Design review of a nanobody against a Campylobacterales DUF4258 protein

The site on this DUF4258 domain-containing protein from Campylobacterales posed a mixed chemical problem. Its helices presented isoleucine and methionine side chains alongside a glutamate, while its strands offered lysines and backbone hydrogen-bonding groups. A binder had to cover the greasy surface while accommodating the polar groups around it. All structures and binding outcomes described here were computed, and none was measured in an experiment.

Target sequence: MKYKLTGHAIDVMTSRGITIEWIERAVESPSFHTSISDFEEHFFKTIEEVSNWCLKVVVNPTSMKIVTAYFDRNMRKKGCKDEN

Starting nanobody, 126 residues: QVQLQESGGGLVQAGGSLRLSCAASGNTHDIISYGWYRQAPGKERELVASIIGQVLIKYADSVKGRFTISRDNAKNTVYLQMNSLKPEDTAVYYCAAGELNDGGVSPYSEDDYDYWGQGTQVTVSS

The predicted pose of the binder on its target:
């Protein structure tokens, strides 16, 4: 994985039980991803180990850092894919 | 300044087990990550296992299911339990430690580790 973990990303991964492997899957082989700006990109991945919940990983592609990650309930309802 | 000292290396038969220890001393309160690397003769040094914080662990694919990294914060020590050893595991094993900075932490990049041990030899005979 080409991205580094921020201190905040480490904290939320620890508290939310998100593994480095799940982050790798999301950024290397996303179910889908979308660019919000030069400083914010979102990666989404279904995680089979957690009932196919949709993991969202927020990245700053300019600094090459993982900003945060969490399971996105709205994207789970959309099947972890682009509806539009 | 942090010093790292590996121990527990040696000669073992294929299928056997070893436990490596890495004792950290000095100003260890800012260390966020530890890693085990190995280098066989004529090969590049490669990641074996890393731990960020207490629970964020990464293994090389070649050691998954056989090796376990852990840490004991009271002893400032990180361990590598190596089971089901193969001749291909023969290498010098290095402990590394990294501090958190504004640049972030990678489980893969040697450049993110600030401190390195001297290495301990592991030899697995067939």
């Amino acid at each position: 994985m080409k991205y580094k973990l921020t201190g905040h990303a480490i904290d939320v991964m620890t508290s939310r039980g998100i593994t480095i492997e799940w982050i790798e899957r999301a950024v290397e082989s996303p179910s889908f991803h979308t660019s919000i700006s030069d400083f914010e990109e979102h990666f989404f991945k279904t995680i089979e180990e957690v009932s196919n919940w949709c993991l969202k990983v927020v990245v700053n592609p300019t600094s090459m850092k993982i900003v945060t990650a969490y399971f996105d309930r709205n994207m789970r309802k959309k099947g972890c894919k682009d509806e539009n | 300044q942090v010093q790292l000292q590996e121990s527990g290396g040696g000669l073992v038969q294929a299928g056997g087990s070893l436990r490596l220890s890495c004792a950290a001393s000095g100003n260890t309160h800012d260390i966020i990550s530890y890693g085990w690397y190995r280098q066989a003769p004529g090969k590049e040094r490669e990641l074996v296992a890393s731990i960020i914080g207490q629970v964020l662990i990464k293994y090389a694919d070649s050691v998954k299911g056989r090796f376990t990294i852990s840490r004991d914060n009271a002893k400032n020590t990180v361990y590598l339990q190596m089971n089901s050893l193969k001749p291909e595991d023969t290498a010098v094993y290095y402990c590394a430690a990294g501090e958190l900075n504004d640049g972030g932490v990678s489980p893969y990049s040697e450049d993110d580790y600030d401190y390195w041990g001297q290495g301990t030899q592991v030899t697995v005979s067939s």

Numbering runs sequentially along each chain and follows no antibody scheme. In the starting model, the binder's CDR2 lay against the helices: I52 met target I10, V55 met target T14, L56 nestled among target I10, M13 and I20, and K58 formed a salt bridge with target E24. CDR3 reached both strands and helices through L100, D102, V105, P107, Y108 and D112. Each trial made one mutation in the current lead, initially this starting design, and was judged against it.

Trial 1 made L100N in CDR3, and the predicted effect was negative. Leucine had rested against target G7, whereas asparagine kept no lasting contact. Glycine leaves the helix backbone exposed, and leucine may have covered that spot better than a shorter, polar side chain could.

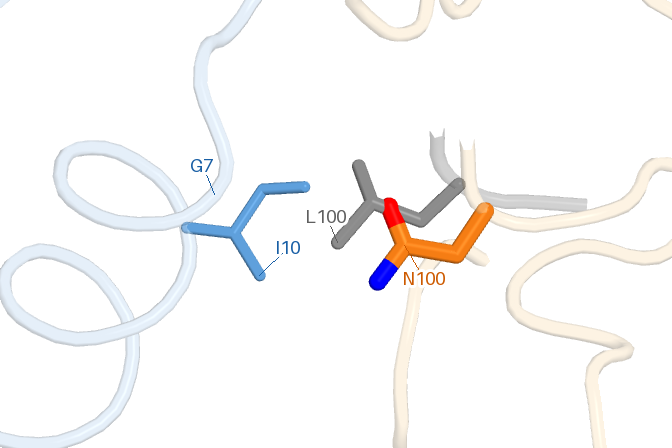
L100N beside target G7 and I10, with the old side chain gray, the new one orange and target residues blue, as in all close-ups. Each close-up shows one of several predicted models, with close polar atoms joined by dashes; some don't hold up in repeat predictions, and the text doesn't count them.

In trial 2, I52R in CDR2 came out far behind in the prediction. Isoleucine had leaned on target I10, and the arginine variant could not be placed reliably. A long, charged side chain was probably a poor partner for this hydrocarbon surface.

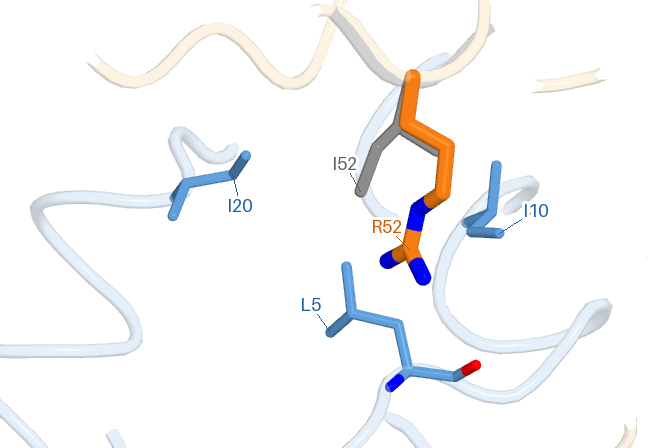
I52R laid onto the earlier design's pose, with target L5, I10 and I20.

Trial 3 tested L100V, which came out behind in the prediction. Leucine's contact with target G7 gave way to an uncertain binding arrangement. Taken with the asparagine result, this suggested that nonpolar character alone was insufficient and that leucine's reach or shape mattered.

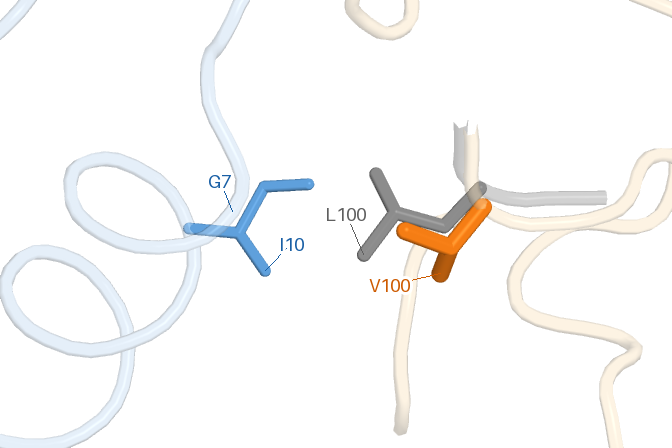
L100V with target G7 and I10.

The CDR3 mutation S106A, in trial 4, had a negative predicted effect. Both serine and alanine only grazed target K4, so the contacts did not explain the loss. The serine hydroxyl may have helped to hold the loop's shape.

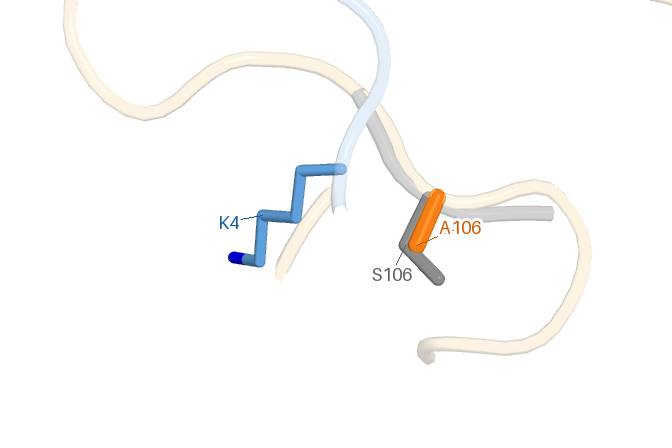
S106A next to target K4.

Trial 5 introduced L56W in CDR2, with a strongly negative predicted effect. Leucine had fitted among target I10, M13 and I20, but the tryptophan variant had no dependable placement. Although the patch was hydrophobic, a rigid double ring was probably too bulky for it.

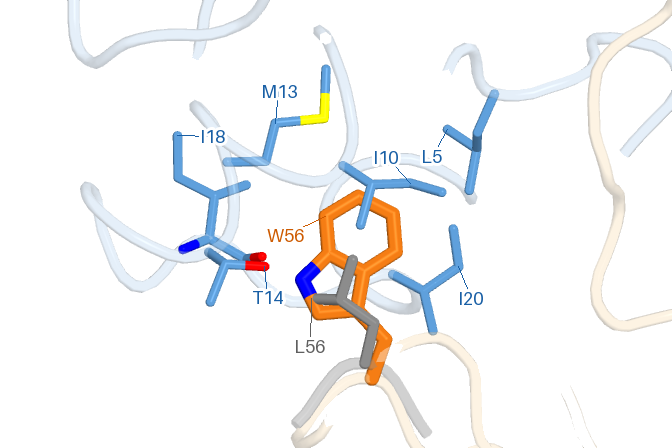
L56W among target L5, I10, M13, T14, I18 and I20.

With D112N in trial 6, the prediction was essentially unchanged. The neutral amide gave up this CDR3 residue's salt bridge to target K4 and found no stable partner, while binder P107 gained contact with target M1. Either the charge pair contributed little or the new contact offset its loss. The current lead kept its aspartate.

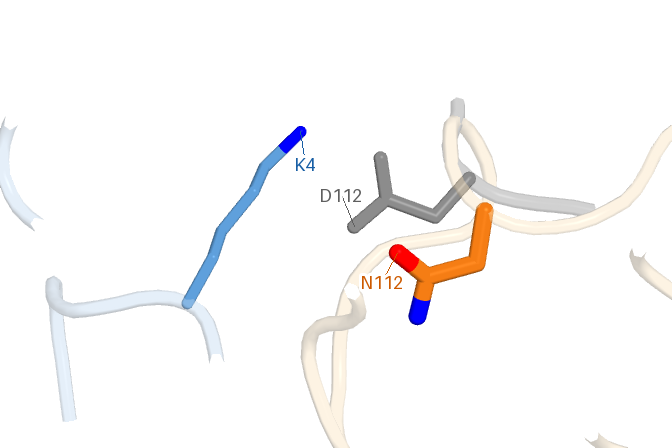
D112N with target K4.

Trial 7, L56S, came out about level in the prediction. Serine still met target I20 but no longer reached I10 or M13. Elsewhere, binder V55 gained contact with target M13 and a backbone hydrogen bond to target I20, and binder K58 gained a salt bridge to target E21. Binder I52, P107 and Y108 lost their contacts with target I10, I20 and M1, respectively. The small side chain seemed to permit a different seating in which gains balanced losses. It was not carried forward.

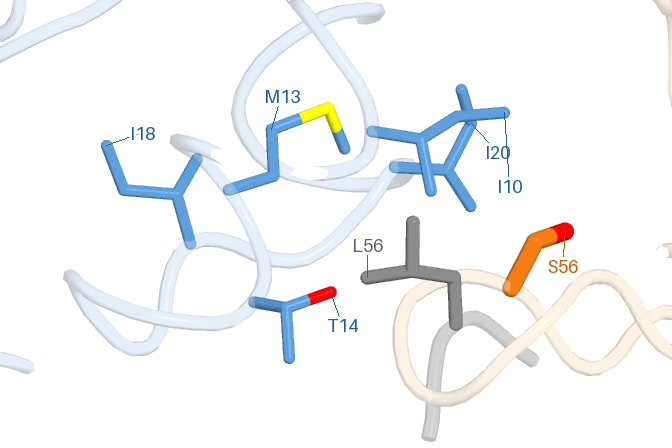
L56S with target I10, M13, T14, I18 and I20.

For V105Y in CDR3, trial 8, the predicted effect was negative. The backbone hydrogen bond with target L5 survived, but valine's side-chain contact with target I10 disappeared. Binder P107 also parted from target I20, and binder Y108 from target M1, suggesting that the larger ring disturbed the neighbouring stretch of loop.

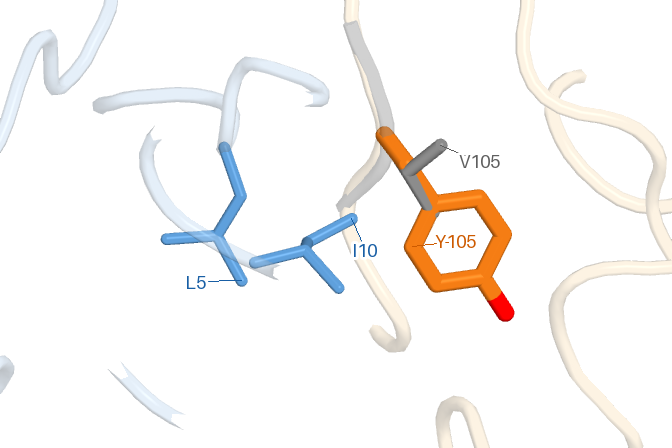
V105Y beside target L5 and I10.

Trial 9 made D102S in CDR3, and the predicted effect was neutral. Both residues hydrogen-bonded to target K65 through their own backbone, which plausibly explained why the side chain could be exchanged. The current lead retained D102.

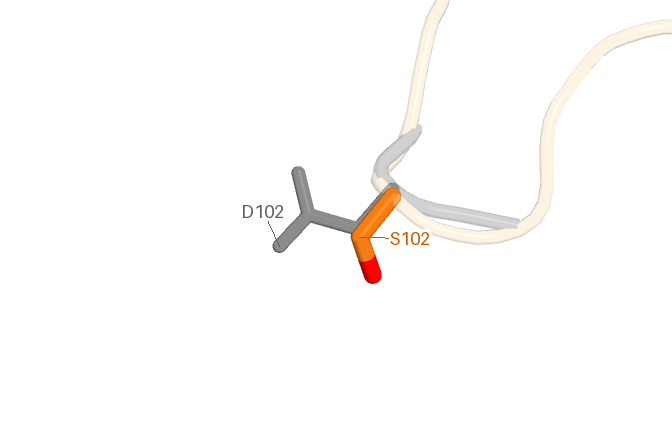
D102S, with no target residue near enough to be drawn.

S106K, in trial 10, came out far behind in the prediction. Serine had lightly brushed target K4, while lysine left the complex without a well-defined arrangement. Repulsion between the two lysines was one possible cause, and added bulk was another.

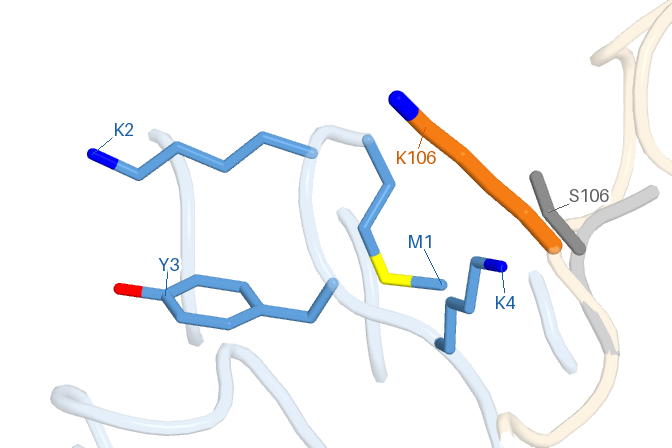
S106K with target M1, K2, Y3 and K4.

Trial 11 tried S106M, and its predicted effect was strongly negative. Serine's marginal contact with target K4 was again replaced by an unreliable placement. Because methionine is uncharged, repulsion could not account for both results. The position seemed short of room, and the alanine result hinted that it also benefited from a hydroxyl.

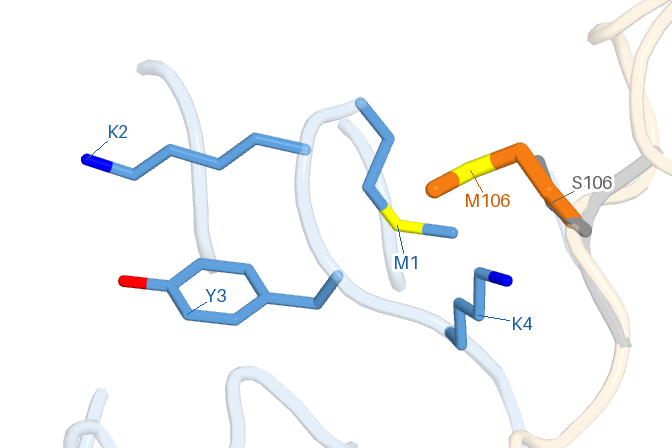
S106M with target M1, K2, Y3 and K4.

In trial 12, G104A in CDR3 came out ahead in the prediction. Glycine had scarcely reached target K4 and L5, whereas alanine settled against target K4 and K65. Lysine has a hydrocarbon stem beneath its charge, which can suit a methyl group, and alanine also restricts backbone motion. Either property may have helped to seat the loop. Binder D102 gained a salt bridge to target K65 and binder G103 a backbone hydrogen bond with target G7, although binder L100 lost its contact with that glycine. This variant became the current lead.

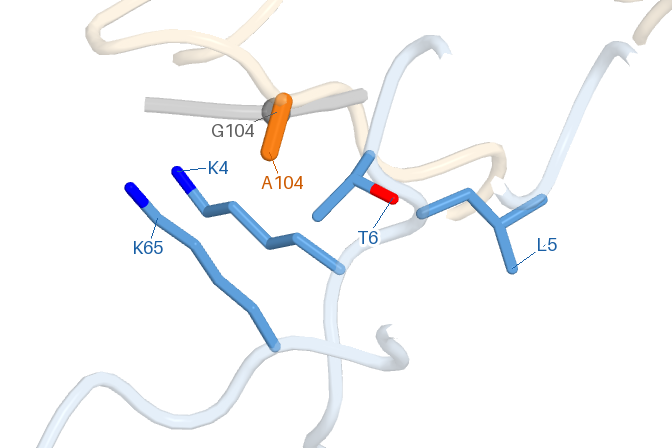
G104A among target K4, L5, T6 and K65.

Trial 13 added I57F in CDR2, and the predicted effect was positive. Both side chains only skimmed target I20, so the contacts offered no explanation. The ring may have supported the conformation of CDR2, but this remained conjecture. The current lead now carried G104A and I57F.

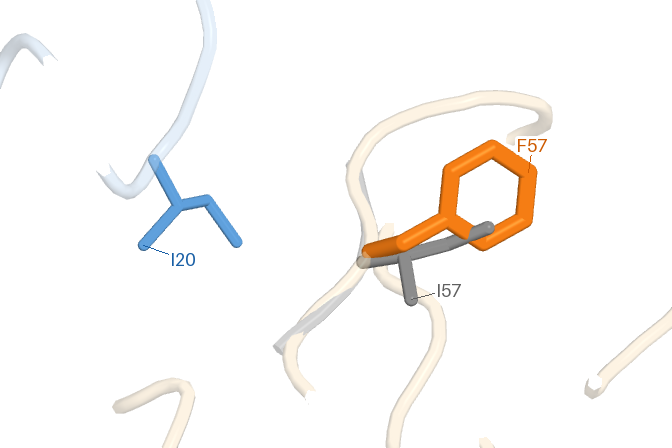
I57F near target I20.

The predicted effect of L56Q in trial 14 was strongly negative. Glutamine stayed against target M13 and I20 and hydrogen-bonded to the backbone of target I18 and I20, but it lost target I10. Binder I32 picked up contact with that isoleucine, while binder P107 left target I20. The new hydrogen bonds may not have repaid the cost of stripping water from an amide and giving up nonpolar contact.

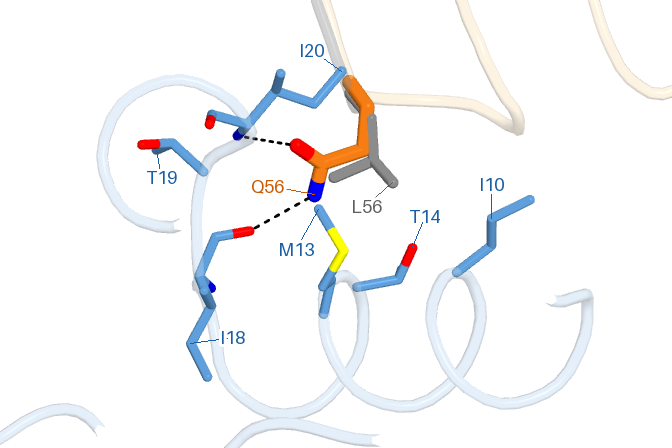
L56Q with target I10, M13, T14, I18, T19 and I20.

Trial 15, L56I, came out behind in the prediction. Isoleucine kept target I10 and M13 but missed I20. As the two isomers are similarly hydrophobic, the loss pointed to shape: branching nearer the backbone apparently kept the side chain from spanning the patch.

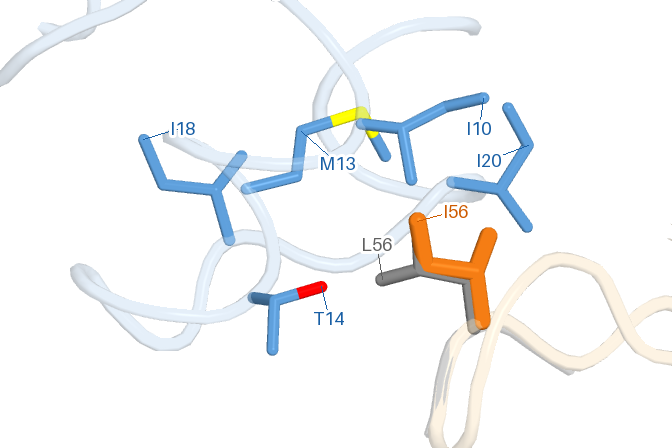
L56I with target I10, M13, T14, I18 and I20.

In trial 16, the CDR3 mutation Y108R had a negative predicted effect. Tyrosine had lain against target M1 and E24 and hydrogen-bonded to the glutamate, whereas arginine offered only a salt bridge to it. With binder K58 already pairing with that glutamate, another positive charge was probably worth less than the ring's surface contact.

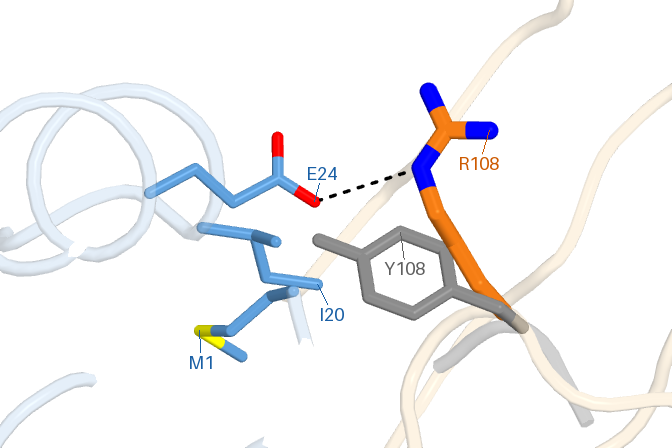
Y108R beside target M1, I20 and E24.

Trial 17 made L56V, which came out far behind in the prediction. Valine held none of leucine's contacts with target I10, M13 and I20. Binder F57 came to rest on target I20, but binder K58 lost its salt bridge to target E24, binder G103 its hydrogen bond with target G7, and binder P107 its contact with target I20. Shortening the side chain seemed to unsettle both loops, without the compensation seen for serine in the starting design.

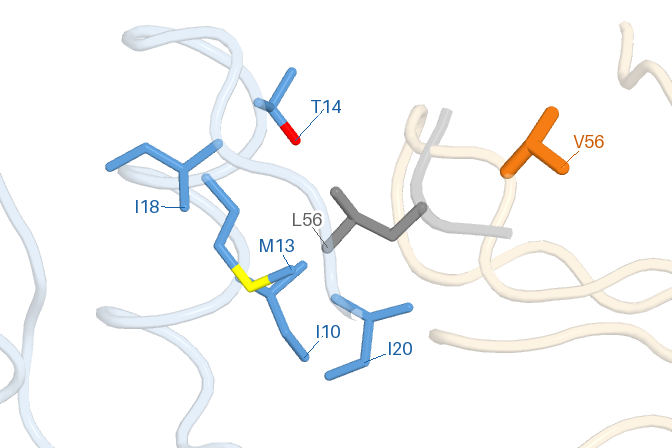
L56V with target I10, M13, T14, I18 and I20.

For L56R, trial 18, the predicted effect was strongly negative. Where leucine had bridged target I10, M13 and I20, arginine yielded no trustworthy binding geometry. Its length and charge were both likely mismatches for this nonpolar patch.

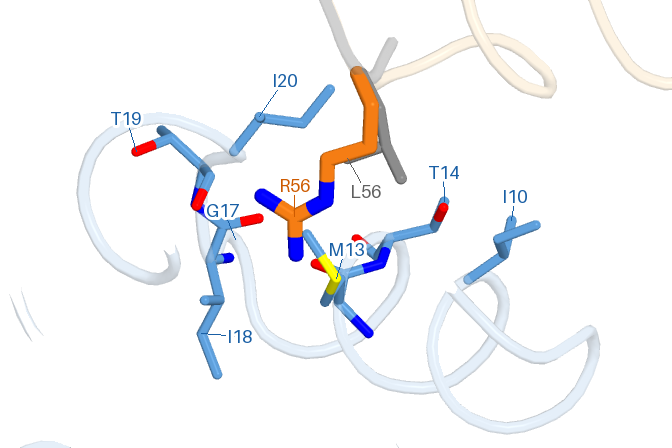
L56R laid onto the earlier design's pose, with target I10, M13, T14 and G17 through I20.

Trial 19 placed I32F in CDR1, and it came out far behind in the prediction. Isoleucine had been at the fringe of target I10, and phenylalanine made fuller contact with it, so the contacts did not explain the outcome. The ring may have crowded the binder's own loops.

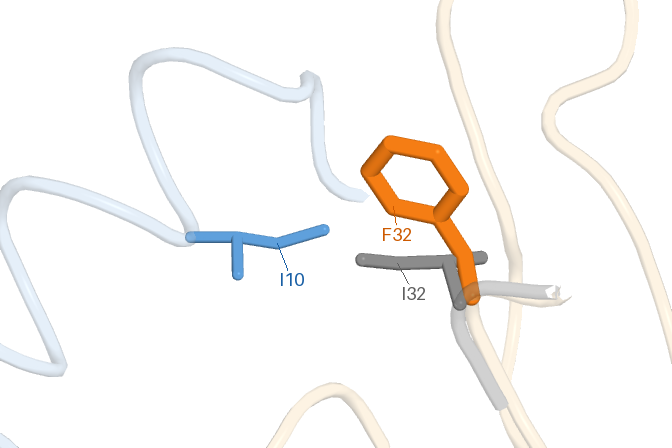
I32F next to target I10.

The best design overall was the one from trial 13, carrying I57F and G104A. It came out far ahead of the starting nanobody in the prediction, and confidence in its modelled interface was moderate.

Final sequence: QVQLQESGGGLVQAGGSLRLSCAASGNTHDIISYGWYRQAPGKERELVASIIGQVLFKYADSVKGRFTISRDNAKNTVYLQMNSLKPEDTAVYYCAAGELNDGAVSPYSEDDYDYWGQGTQVTVSS

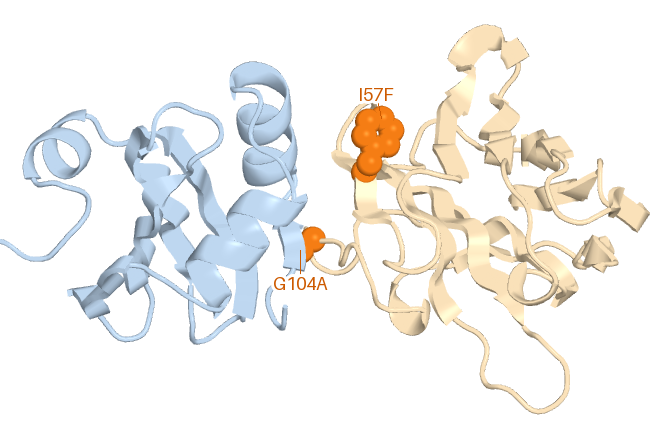
The whole final complex, with the target pale blue, the binder pale orange and the side chains that differ from the start as orange spheres.

On the target's helices, the predictions favored nonpolar side chains of closely matched shape. Binder L56 spanned target I10, M13 and I20, flanked by binder I52 and V55, and no replacement tried improved on it. Only serine drew level, with a rearranged interface. Phenylalanine was preferred to isoleucine at binder position 57, for reasons that remained unclear. Target E24 was met by the charge of binder K58 and by the ring and hydrogen bond of binder Y108, while binder P107 covered target M1 and I20.

Along the strands and the adjoining helix, the predictions favored a compact CDR3 segment, with backbone hydrogen bonds from binder G103 and V105 to target G7 and L5. Alanine at binder position 104 lay against target K4 and K65, and serine at 106 also rested on K4 in the final model. Binder D102 and D112 paired with these lysines, although each had tolerated a neutral replacement in the starting design, before the D102 salt bridge appeared. On the binder, the predictions argued against arginine at 52, 56 or 108, tryptophan, glutamine or the beta-branched valine and isoleucine at 56, and shorter side chains at 100. They also disfavored alanine or long side chains at 106, tyrosine at 105 and phenylalanine at 32.